# Shaping a minibinder against a Micrococcales thioesterase

Our target is a thioesterase from Micrococcales, or possibly one domain of it: MAASTFEHRVTTADTAAVLGSGDLPVLATPRLINWFERATFATAQTVVEAPQTTVGTVVRIEHLKASTVGAVITVSCSTPISDGRRLIFHVRALDEDGAEIAVGEMHRRVVDSDRFMARFTEATPRPAD

Our starting binder is a helical protein of 76 residues: SEEEEEEVYKLLEKIWDFIFDVEDNGVDTVSLEELESIYKLLREILKKFPKNISIRWTAQMAIDYLIVLLEEKENQ

Folding the sequences together gives this model.
């Protein structure tokens, strides 16, 4: 049973060719992960209260099928399993034919917003890659 | 390989468990050497899996968080 479900139409801006993650005009895996993160974040917000929020940690996604521009993708995520401050979501994406184009597991960590952001006022610059 | 990727996902889960444990208990519960070893391991994962975006995403997020803990430890 899905806790959240969202539809997305693949645009040219969503493609690997445009995002730079590949050279084909098909839905980019990083965009699909972004769609999953948006779904899991929306669901996570129903189980936390300010000043808490959640941040993404583990991403484990299998992108099983290419989708061309114009395809409508249905993204869904489960109610999370809570393990302390860790929230574990099962996610899936279906095309219009009901085929699974991606499946996976996403983790988020409950953090205090101000405490989390305060650490970055003294952070050492990290490498670009 | 699929076997290598599975082992790396299990390793990444353990690394995140370690990071959360340090966050909960404070940086004085681990050595600077231990934190630096985890950082180097995450960098090696990024080099070994240049095209697996899920692994790279997970490892990069862990690096970003770990850098904050490293700086806190260095200020002790």
């Amino acid at each position: 049973m899905a806790a959240s479900t969202f539809e997305h139409r693949v645009t040219t801006a969503d493609t690997a060719a445009v995002l730079g993650s590949g050279d084909l005009p098909v839905l980019a895996t990083p965009r699909l992960i972004n769609w999953f993160e948006r779904a899991t974040f929306a669901t996570a917000q129903t189980v936390v209260e300010a000043p808490q929020t959640t941040v993404g940690t583990v991403v484990r996604i299998e992108h099983l099928k290419a989708s061309t521009v114009g395809a409508v993708i249905t993204v869904s995520c489960s109610t999370p399993i809570s393990d302390g401050r860790r929230l574990i979501f099962h996610v899936r994406a279906l095309d219009e034919d009901g085929a699974e184009i991606a499946v996976g597991e996403m983790h988020r960590r409950v953090v205090d917003s101000d405490r989390f952001m305060a650490r970055f006022t003294e952070a050492t610059p990290r490498p670009a890659d | 390989s699929e076997e290598e990727e599975e082992e790396v996902y299990k390793l990444l889960e353990k690394i995140w468990d370690f990071i959360f444990d340090v966050e909960d208990n404070g940086v004085d519960t681990v050595s600077l050497e231990e934190l630096e070893s985890i950082y180097k391991l995450l960098r090696e994962i990024l080099k070994k899996f240049p095209k697996n975006i899920s692994i790279r995403w997970t490892a990069q997020m862990a690096i970003d968080y770990l850098i904050v803990l490293l700086e806190e430890k260095e200020n002790q």

The site on the target centers on a strand running from Val55 to Ile61. Around it lie helical residues such as Ile33, Phe116 and Phe120, and many arginines, including Arg60, Arg85, Arg86, Arg109 and Arg119. The binder meets this surface with its first and third helices.

Every structure and outcome we discuss is a computational prediction, not a measurement. We compare each mutant with the parent sequence, meaning the best design up to that point.

## 1. Glutamate 23 to phenylalanine

For the glutamate 23 to phenylalanine mutant, the predicted affinity improves greatly. On the binder's first helix, Glu23 forms a salt bridge with the target's Arg119. Phe23 instead lies against Phe116 and Arg119, and its backbone hydrogen-bonds to that arginine. The ring probably buries nonpolar surface that a carboxylate serves poorly. The pose also shifts, giving the binder's Glu13 and Asp17 new salt bridges to Arg86 and Arg109, respectively. This mutant becomes the parent sequence.

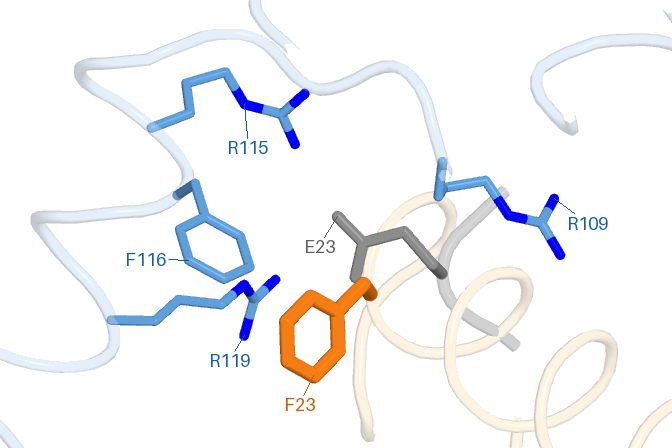
Glutamate 23 to phenylalanine, with the old side chain gray, the new one orange, and the target's Arg109, Arg115, Phe116 and Arg119 blue. Dashes in these pictures mark polar contacts in a single prediction; the text counts only contacts that most of the models share.

## 2. Phenylalanine 20 to asparagine, glutamate 72 to lysine

Changing phenylalanine 20 to asparagine and glutamate 72 to lysine sharply weakens predicted affinity. No reliable bound arrangement emerges. In the parent sequence, Phe20 on the first helix covers the target's Val55, Thr57, Arg109, Val111 and Phe116, while Glu72 on the third pairs with Arg119. A polar amide on a greasy patch could be costly, as could a positive charge near arginine. We cannot separate them, and we keep neither.

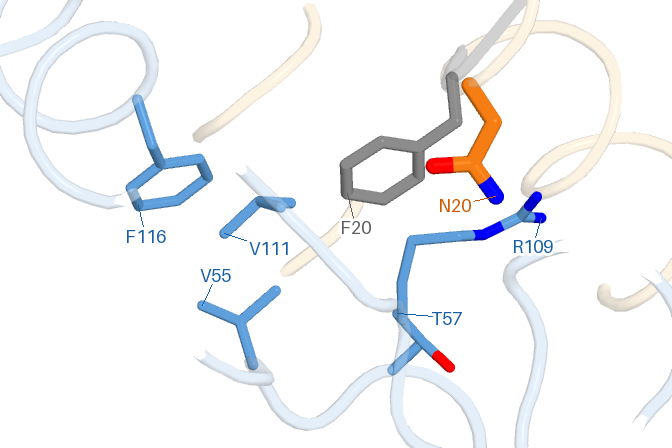
Phenylalanine 20 to asparagine, overlaid on the parent pose, with the target's Val55, Thr57, Arg109, Val111 and Phe116.

## 3. Glutamate 6 to alanine

In the glutamate 6 to alanine mutant, the modelled interaction is preserved. Early in the first helix, Glu6 makes a salt bridge with the target's Arg60, which alanine only grazes. That pair seems dispensable, perhaps because water competes for both charges. With no gain, we retain Glu6.

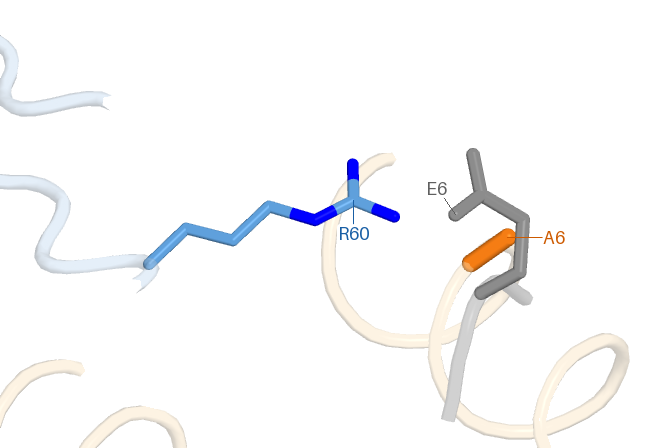
Glutamate 6 to alanine, beside the target's Arg60.

## 4. Glutamate 71 to serine

Glutamate 71 to serine is neutral for predicted binding. Near the end of the third helix, Glu71 just brushes the target's Ala123, and serine finds no lasting partner. The bridge from the binder's Asp17 to Arg109 also disappears without evident cost. The parent sequence stays.

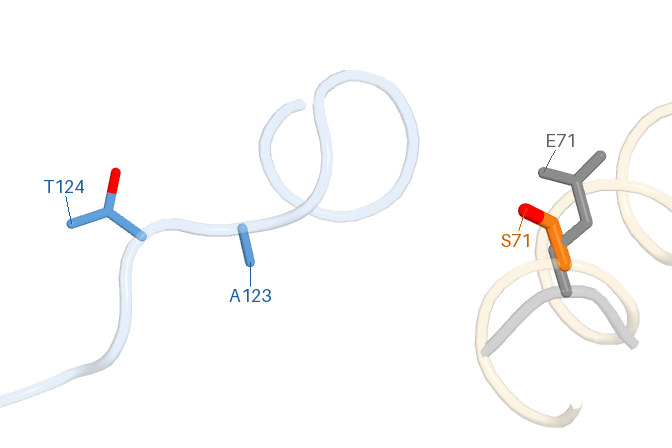
Glutamate 71 to serine, near the target's Ala123 and Thr124.

## 5. Glutamate 13 to serine, aspartate 64 to tryptophan

With glutamate 13 to serine and aspartate 64 to tryptophan, the computed interaction is undermined. Glu13, on the first helix, bridges to the target's Arg86 and rests on His107, though it sits near the like-charged Glu105. Serine offers only a hydrogen bond to Arg86. On the third helix, Asp64 has no steady partner, and tryptophan merely skims the target's Pro125, Arg126 and Pro127. We may be giving up a useful charge for bulk that buries little, but either mutation could be responsible. Both are dropped.

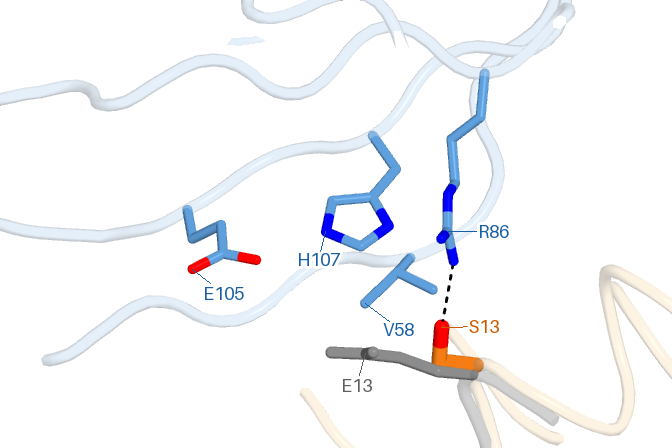
Glutamate 13 to serine, with the target's Val58, Arg86, Glu105 and His107.

## 6. Isoleucine 67 to leucine

For isoleucine 67 to leucine, the expected affinity holds steady. In the parent's pose, this third-helix position has no consistent contact with the target, and leucine adds none. We keep isoleucine.

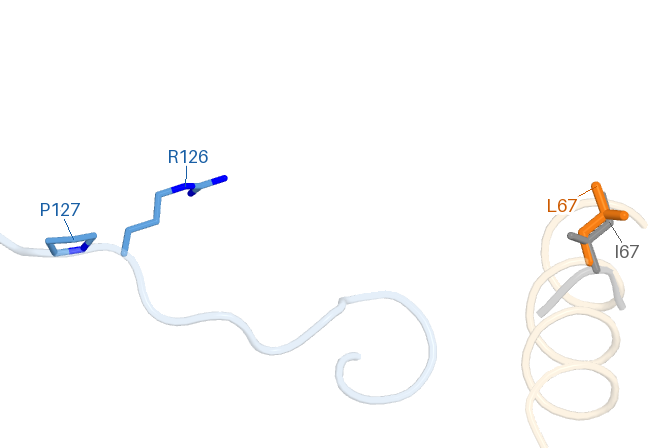
Isoleucine 67 to leucine, with the target's Arg126 and Pro127.

## 7. Tryptophan 16 to histidine, glutamate 72 to valine

Mutating tryptophan 16 to histidine and glutamate 72 to valine improves predicted affinity. Trp16, on the first helix, leans on the target's Thr57. Histidine keeps that contact and adds a hydrogen bond to the Thr57 backbone. On the third helix, position 72 trades its Arg119 salt bridge for packing against Glu122 and Ala123.

The binder's Met61 now settles onto Gly56 and Thr57, and its Asp21 replaces Asp17 as a partner of Arg109. The smaller ring may allow a closer fit, although this pair alone cannot tell us which mutation matters. Both enter the parent sequence.

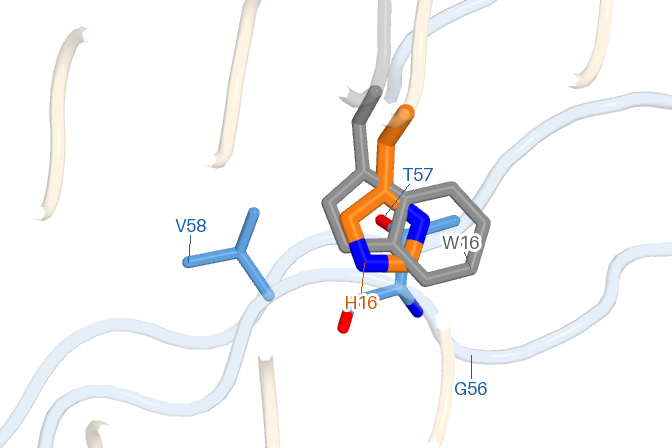
Tryptophan 16 to histidine, against the target's Gly56, Thr57 and Val58.

## 8. Isoleucine 55 to leucine

In the isoleucine 55 to leucine mutant, the computed interaction is about as strong as before. Either side chain on the third helix has only glancing contact with the target's Val59. Elsewhere, the binder's Tyr9 gains contacts with Val58 and the Val59 backbone, to no clear benefit. The parent sequence stands.

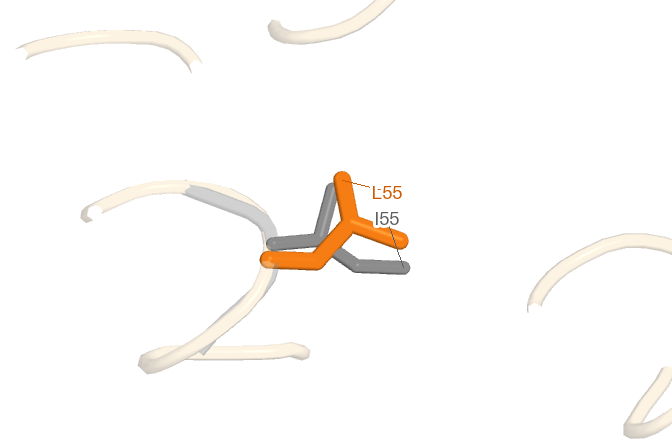
Isoleucine 55 to leucine, with no target residue near enough to draw.

## 9. Glycine 26 to lysine, methionine 61 to phenylalanine

Glycine 26 to lysine, combined with methionine 61 to phenylalanine, is unfavorable for predicted binding. Gly26, in a binder loop, scarcely meets the target's Arg119, while lysine puts a positive charge near Arg85. On the third helix, Phe61 keeps methionine's contacts with Gly56 and Thr57 and extends to Glu37 and Val59. Charge repulsion, lost loop flexibility or an ill-fitting ring could each explain the decline. Neither mutation goes forward.

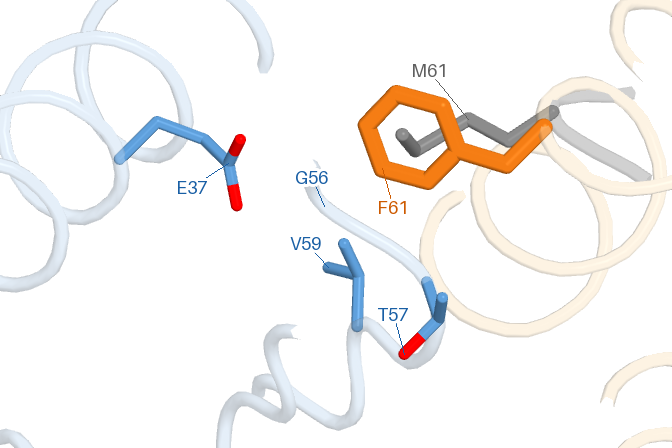
Methionine 61 to phenylalanine, with the target's Glu37, Gly56, Thr57 and Val59.

## 10. Serine 54 to methionine

On changing serine 54 to methionine, the modelled interaction is severely undermined. Ser54, early in the third helix, sits against the target's Arg60 and hydrogen-bonds to the backbone of Ile61. Methionine packs with Ile33, Val59 and Ile61 but loses that bond, and the binder's His16 loses its bond to Thr57. A small hydroxyl likely suits this spot because it can get close to the backbone and satisfy it. Serine stays.

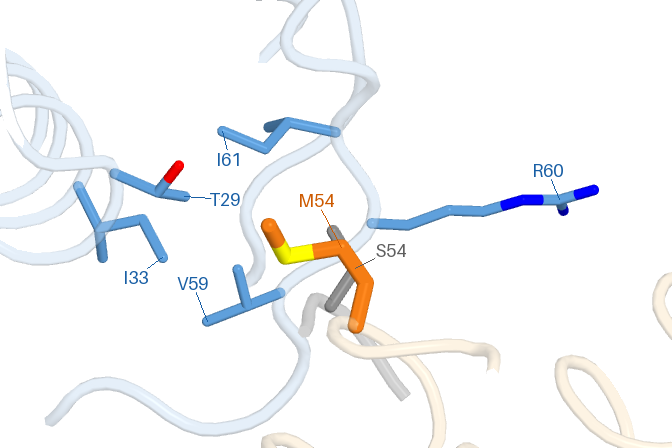
Serine 54 to methionine, among the target's Thr29, Ile33, Val59, Arg60 and Ile61.

## 11. Serine 54 to leucine

For serine 54 to leucine, the predicted affinity declines steeply. Leucine cannot replace serine's bond to the target's Ile61, and only grazes Ile33, Val59 and Ile61. The His16 bond goes again, as do contacts from the binder's Ile53 and Trp57 to Thr29 and Pro30. Extra bulk here seems to disturb how the whole helix sits, so we keep serine.

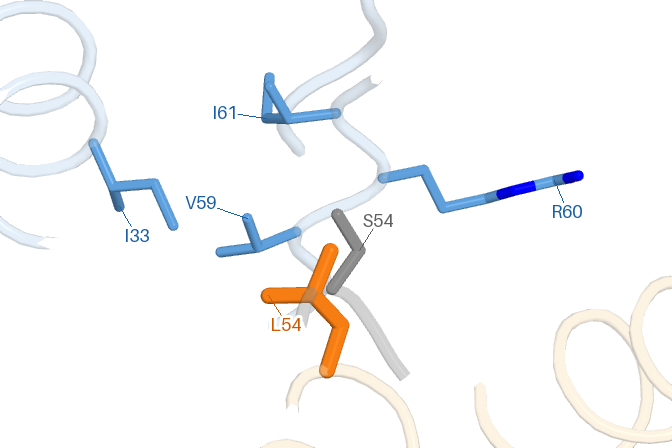
Serine 54 to leucine, with the target's Ile33, Val59, Arg60 and Ile61.

## 12. Glutamate 71 to valine

Glutamate 71 to valine leaves the expected affinity as it is. In the current parent sequence, Glu71 rests on the target's Ala123, and valine does likewise, though the binder's Asn75 loses its bond to that residue's backbone. Together with the serine mutant, this suggests a tolerant position at the rim. We leave it unchanged.

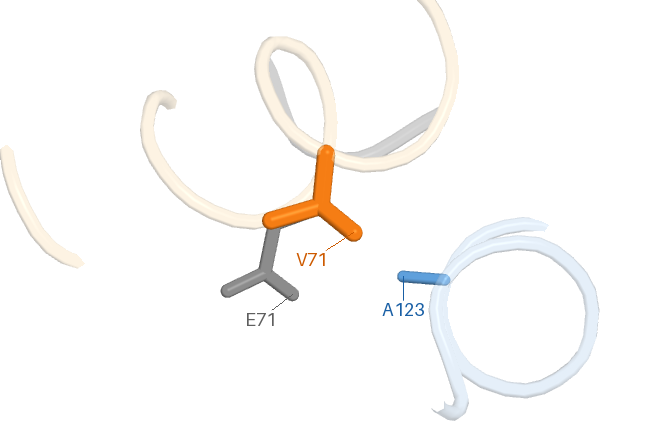
Glutamate 71 to valine, beside the target's Ala123.

## 13. Phenylalanine 23 to tyrosine, serine 54 to arginine

In the mutant with phenylalanine 23 to tyrosine and serine 54 to arginine, the predicted interaction is greatly weakened. It has no dependable pose, so we can only reason from the parent's contacts. Tyrosine adds a hydroxyl to the ring that meets the target's Phe116 and Arg119. Arginine puts bulk and positive charge beside the target's Arg60. The other mutants at position 54 make arginine our likelier suspect, but tyrosine is never tested alone. We discard both.

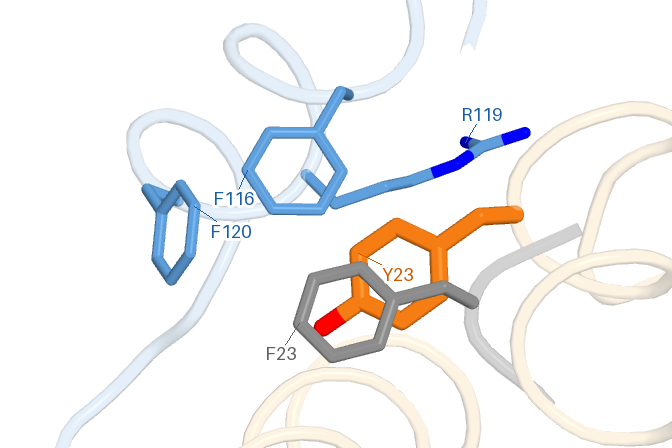
Phenylalanine 23 to tyrosine, with the target's Phe116, Arg119 and Phe120.

## 14. Histidine 16 to tryptophan

Histidine 16 to tryptophan is unfavorable for computed binding. Tryptophan still touches the target's Thr57, but the backbone hydrogen bond goes, along with the binder's Met61 packing and the Asp21 bridge to Arg109. Because Val72 remains, this reversal isolates position 16 and shows that histidine contributes in its own right, plausibly through both size and polarity. We keep it.

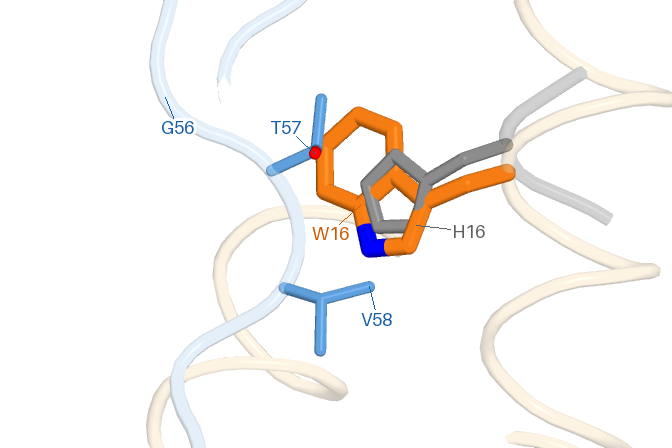
Histidine 16 to tryptophan, with the target's Gly56, Thr57 and Val58.

## 15. Phenylalanine 20 to leucine

With phenylalanine 20 to leucine, the predicted interaction is reinforced. Phe20 spreads across the target's Val55, Thr57, Arg109, Val111 and Phe116, whereas leucine packs only on Arg109. Even the His16 hydrogen bond drops out, so that bond may not be the whole of histidine's advantage. The contacts do not explain this gain; perhaps a smaller side chain that stays nonpolar relieves crowding. This becomes the parent sequence.

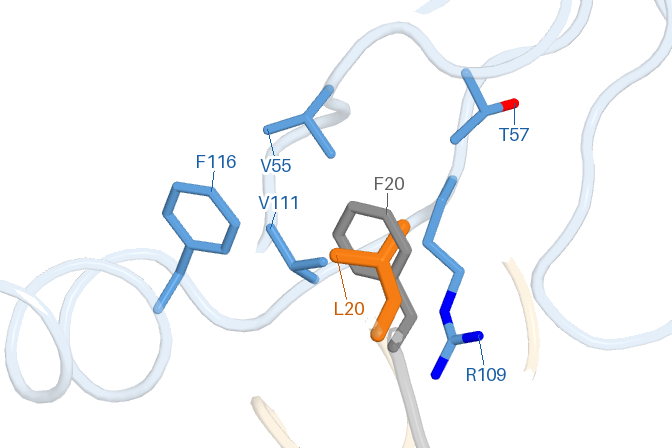
Phenylalanine 20 to leucine, with the target's Val55, Thr57, Arg109, Val111 and Phe116.

## 16. Tyrosine 9 to proline

For tyrosine 9 to proline, the modelled affinity declines. Both residues touch the target's Arg60, but the neighboring salt bridge from the binder's Glu6 breaks. That bridge looked dispensable earlier, so the likelier cause is proline distorting the first helix, or the loss of tyrosine's broad ring. We retain Tyr9.

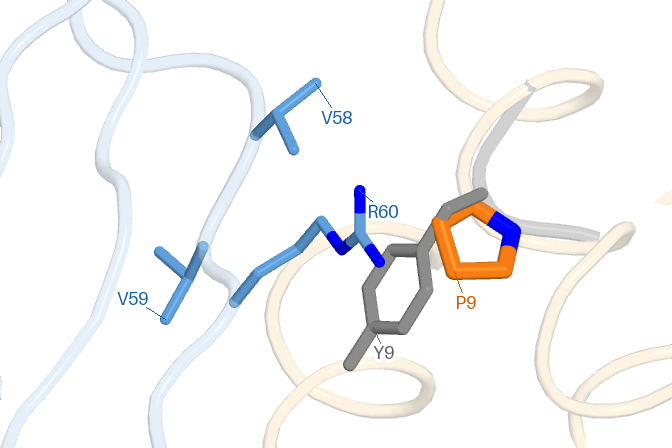
Tyrosine 9 to proline, near the target's Val58, Val59 and Arg60.

## 17. Valine 8 to alanine, tyrosine 65 to leucine

Valine 8 to alanine with tyrosine 65 to leucine leaves predicted affinity essentially unchanged. Position 8, on the first helix, has no stable target contact either way. Tyr65, on the third, packs with the target's Val55 and Phe116 and hydrogen-bonds to the Gly56 backbone. Leucine keeps only Phe116, which the binder's Leu20 now also reaches, possibly compensating. Neither mutation is adopted.

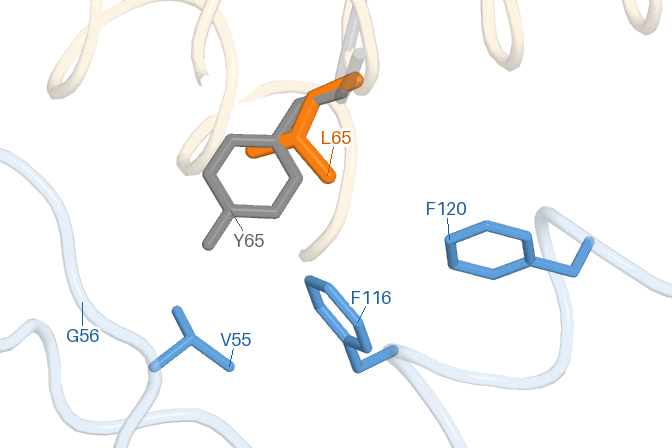
Tyrosine 65 to leucine, with the target's Val55, Gly56, Phe116 and Phe120.

## 18. Glutamate 2 to lysine

In the glutamate 2 to lysine mutant, the computed interaction is preserved. At the tip of the first helix, Glu2 has no regular partner, while lysine forms a salt bridge with the target's Glu62. Such a peripheral pair probably adds little, and we keep the parent sequence.

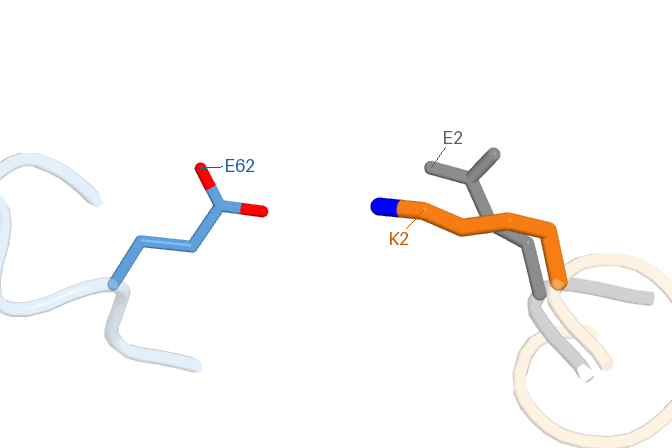
Glutamate 2 to lysine, beside the target's Glu62.

## What this target wants from a binder

Our best design carries tryptophan 16 to histidine, phenylalanine 20 to leucine, glutamate 23 to phenylalanine and glutamate 72 to valine. It has a confidently modelled interface and is predicted to bind far better than the start: SEEEEEEVYKLLEKIHDFILDVFDNGVDTVSLEELESIYKLLREILKKFPKNISIRWTAQMAIDYLIVLLEVKENQ

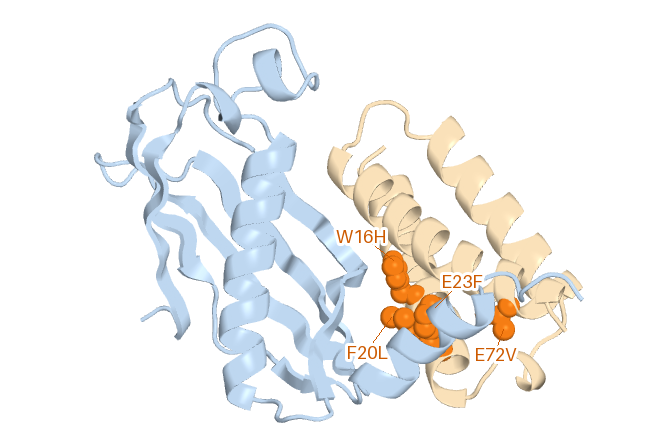
The final complex, with the target pale blue, the binder pale orange, and side chains that differ from the start as orange spheres.

On the binder's first helix, the predictions favor phenylalanine at 23 against the target's Phe116 and Arg119, a compact nonpolar leucine at 20, and histidine over tryptophan at 16, beside Thr57. The acidic Glu13, Asp17, Asp21 and Asp24 face the target's Arg85, Arg86 and Arg109, although none is tested alone.

On the third helix, they strongly favor the small serine at 54, bonded to the target's Ile61 backbone. The binder's Thr58 and Tyr65 also bond to that strand, while Ile53, Trp57, Met61, Val68 and Val72 supply nonpolar packing. These roles rest mainly on modelled contacts, and leucine appears tolerable at 65.

The predictions argue against bulk at 54, proline at 9 and, less certainly, positive charges near the target's arginines. Changes at the binder's positions 2, 6, 55, 67 and 71 make little difference. Overall, they favor side chains sized to fit along the target's strand, and extra contacts alone are no guarantee of stronger predicted binding.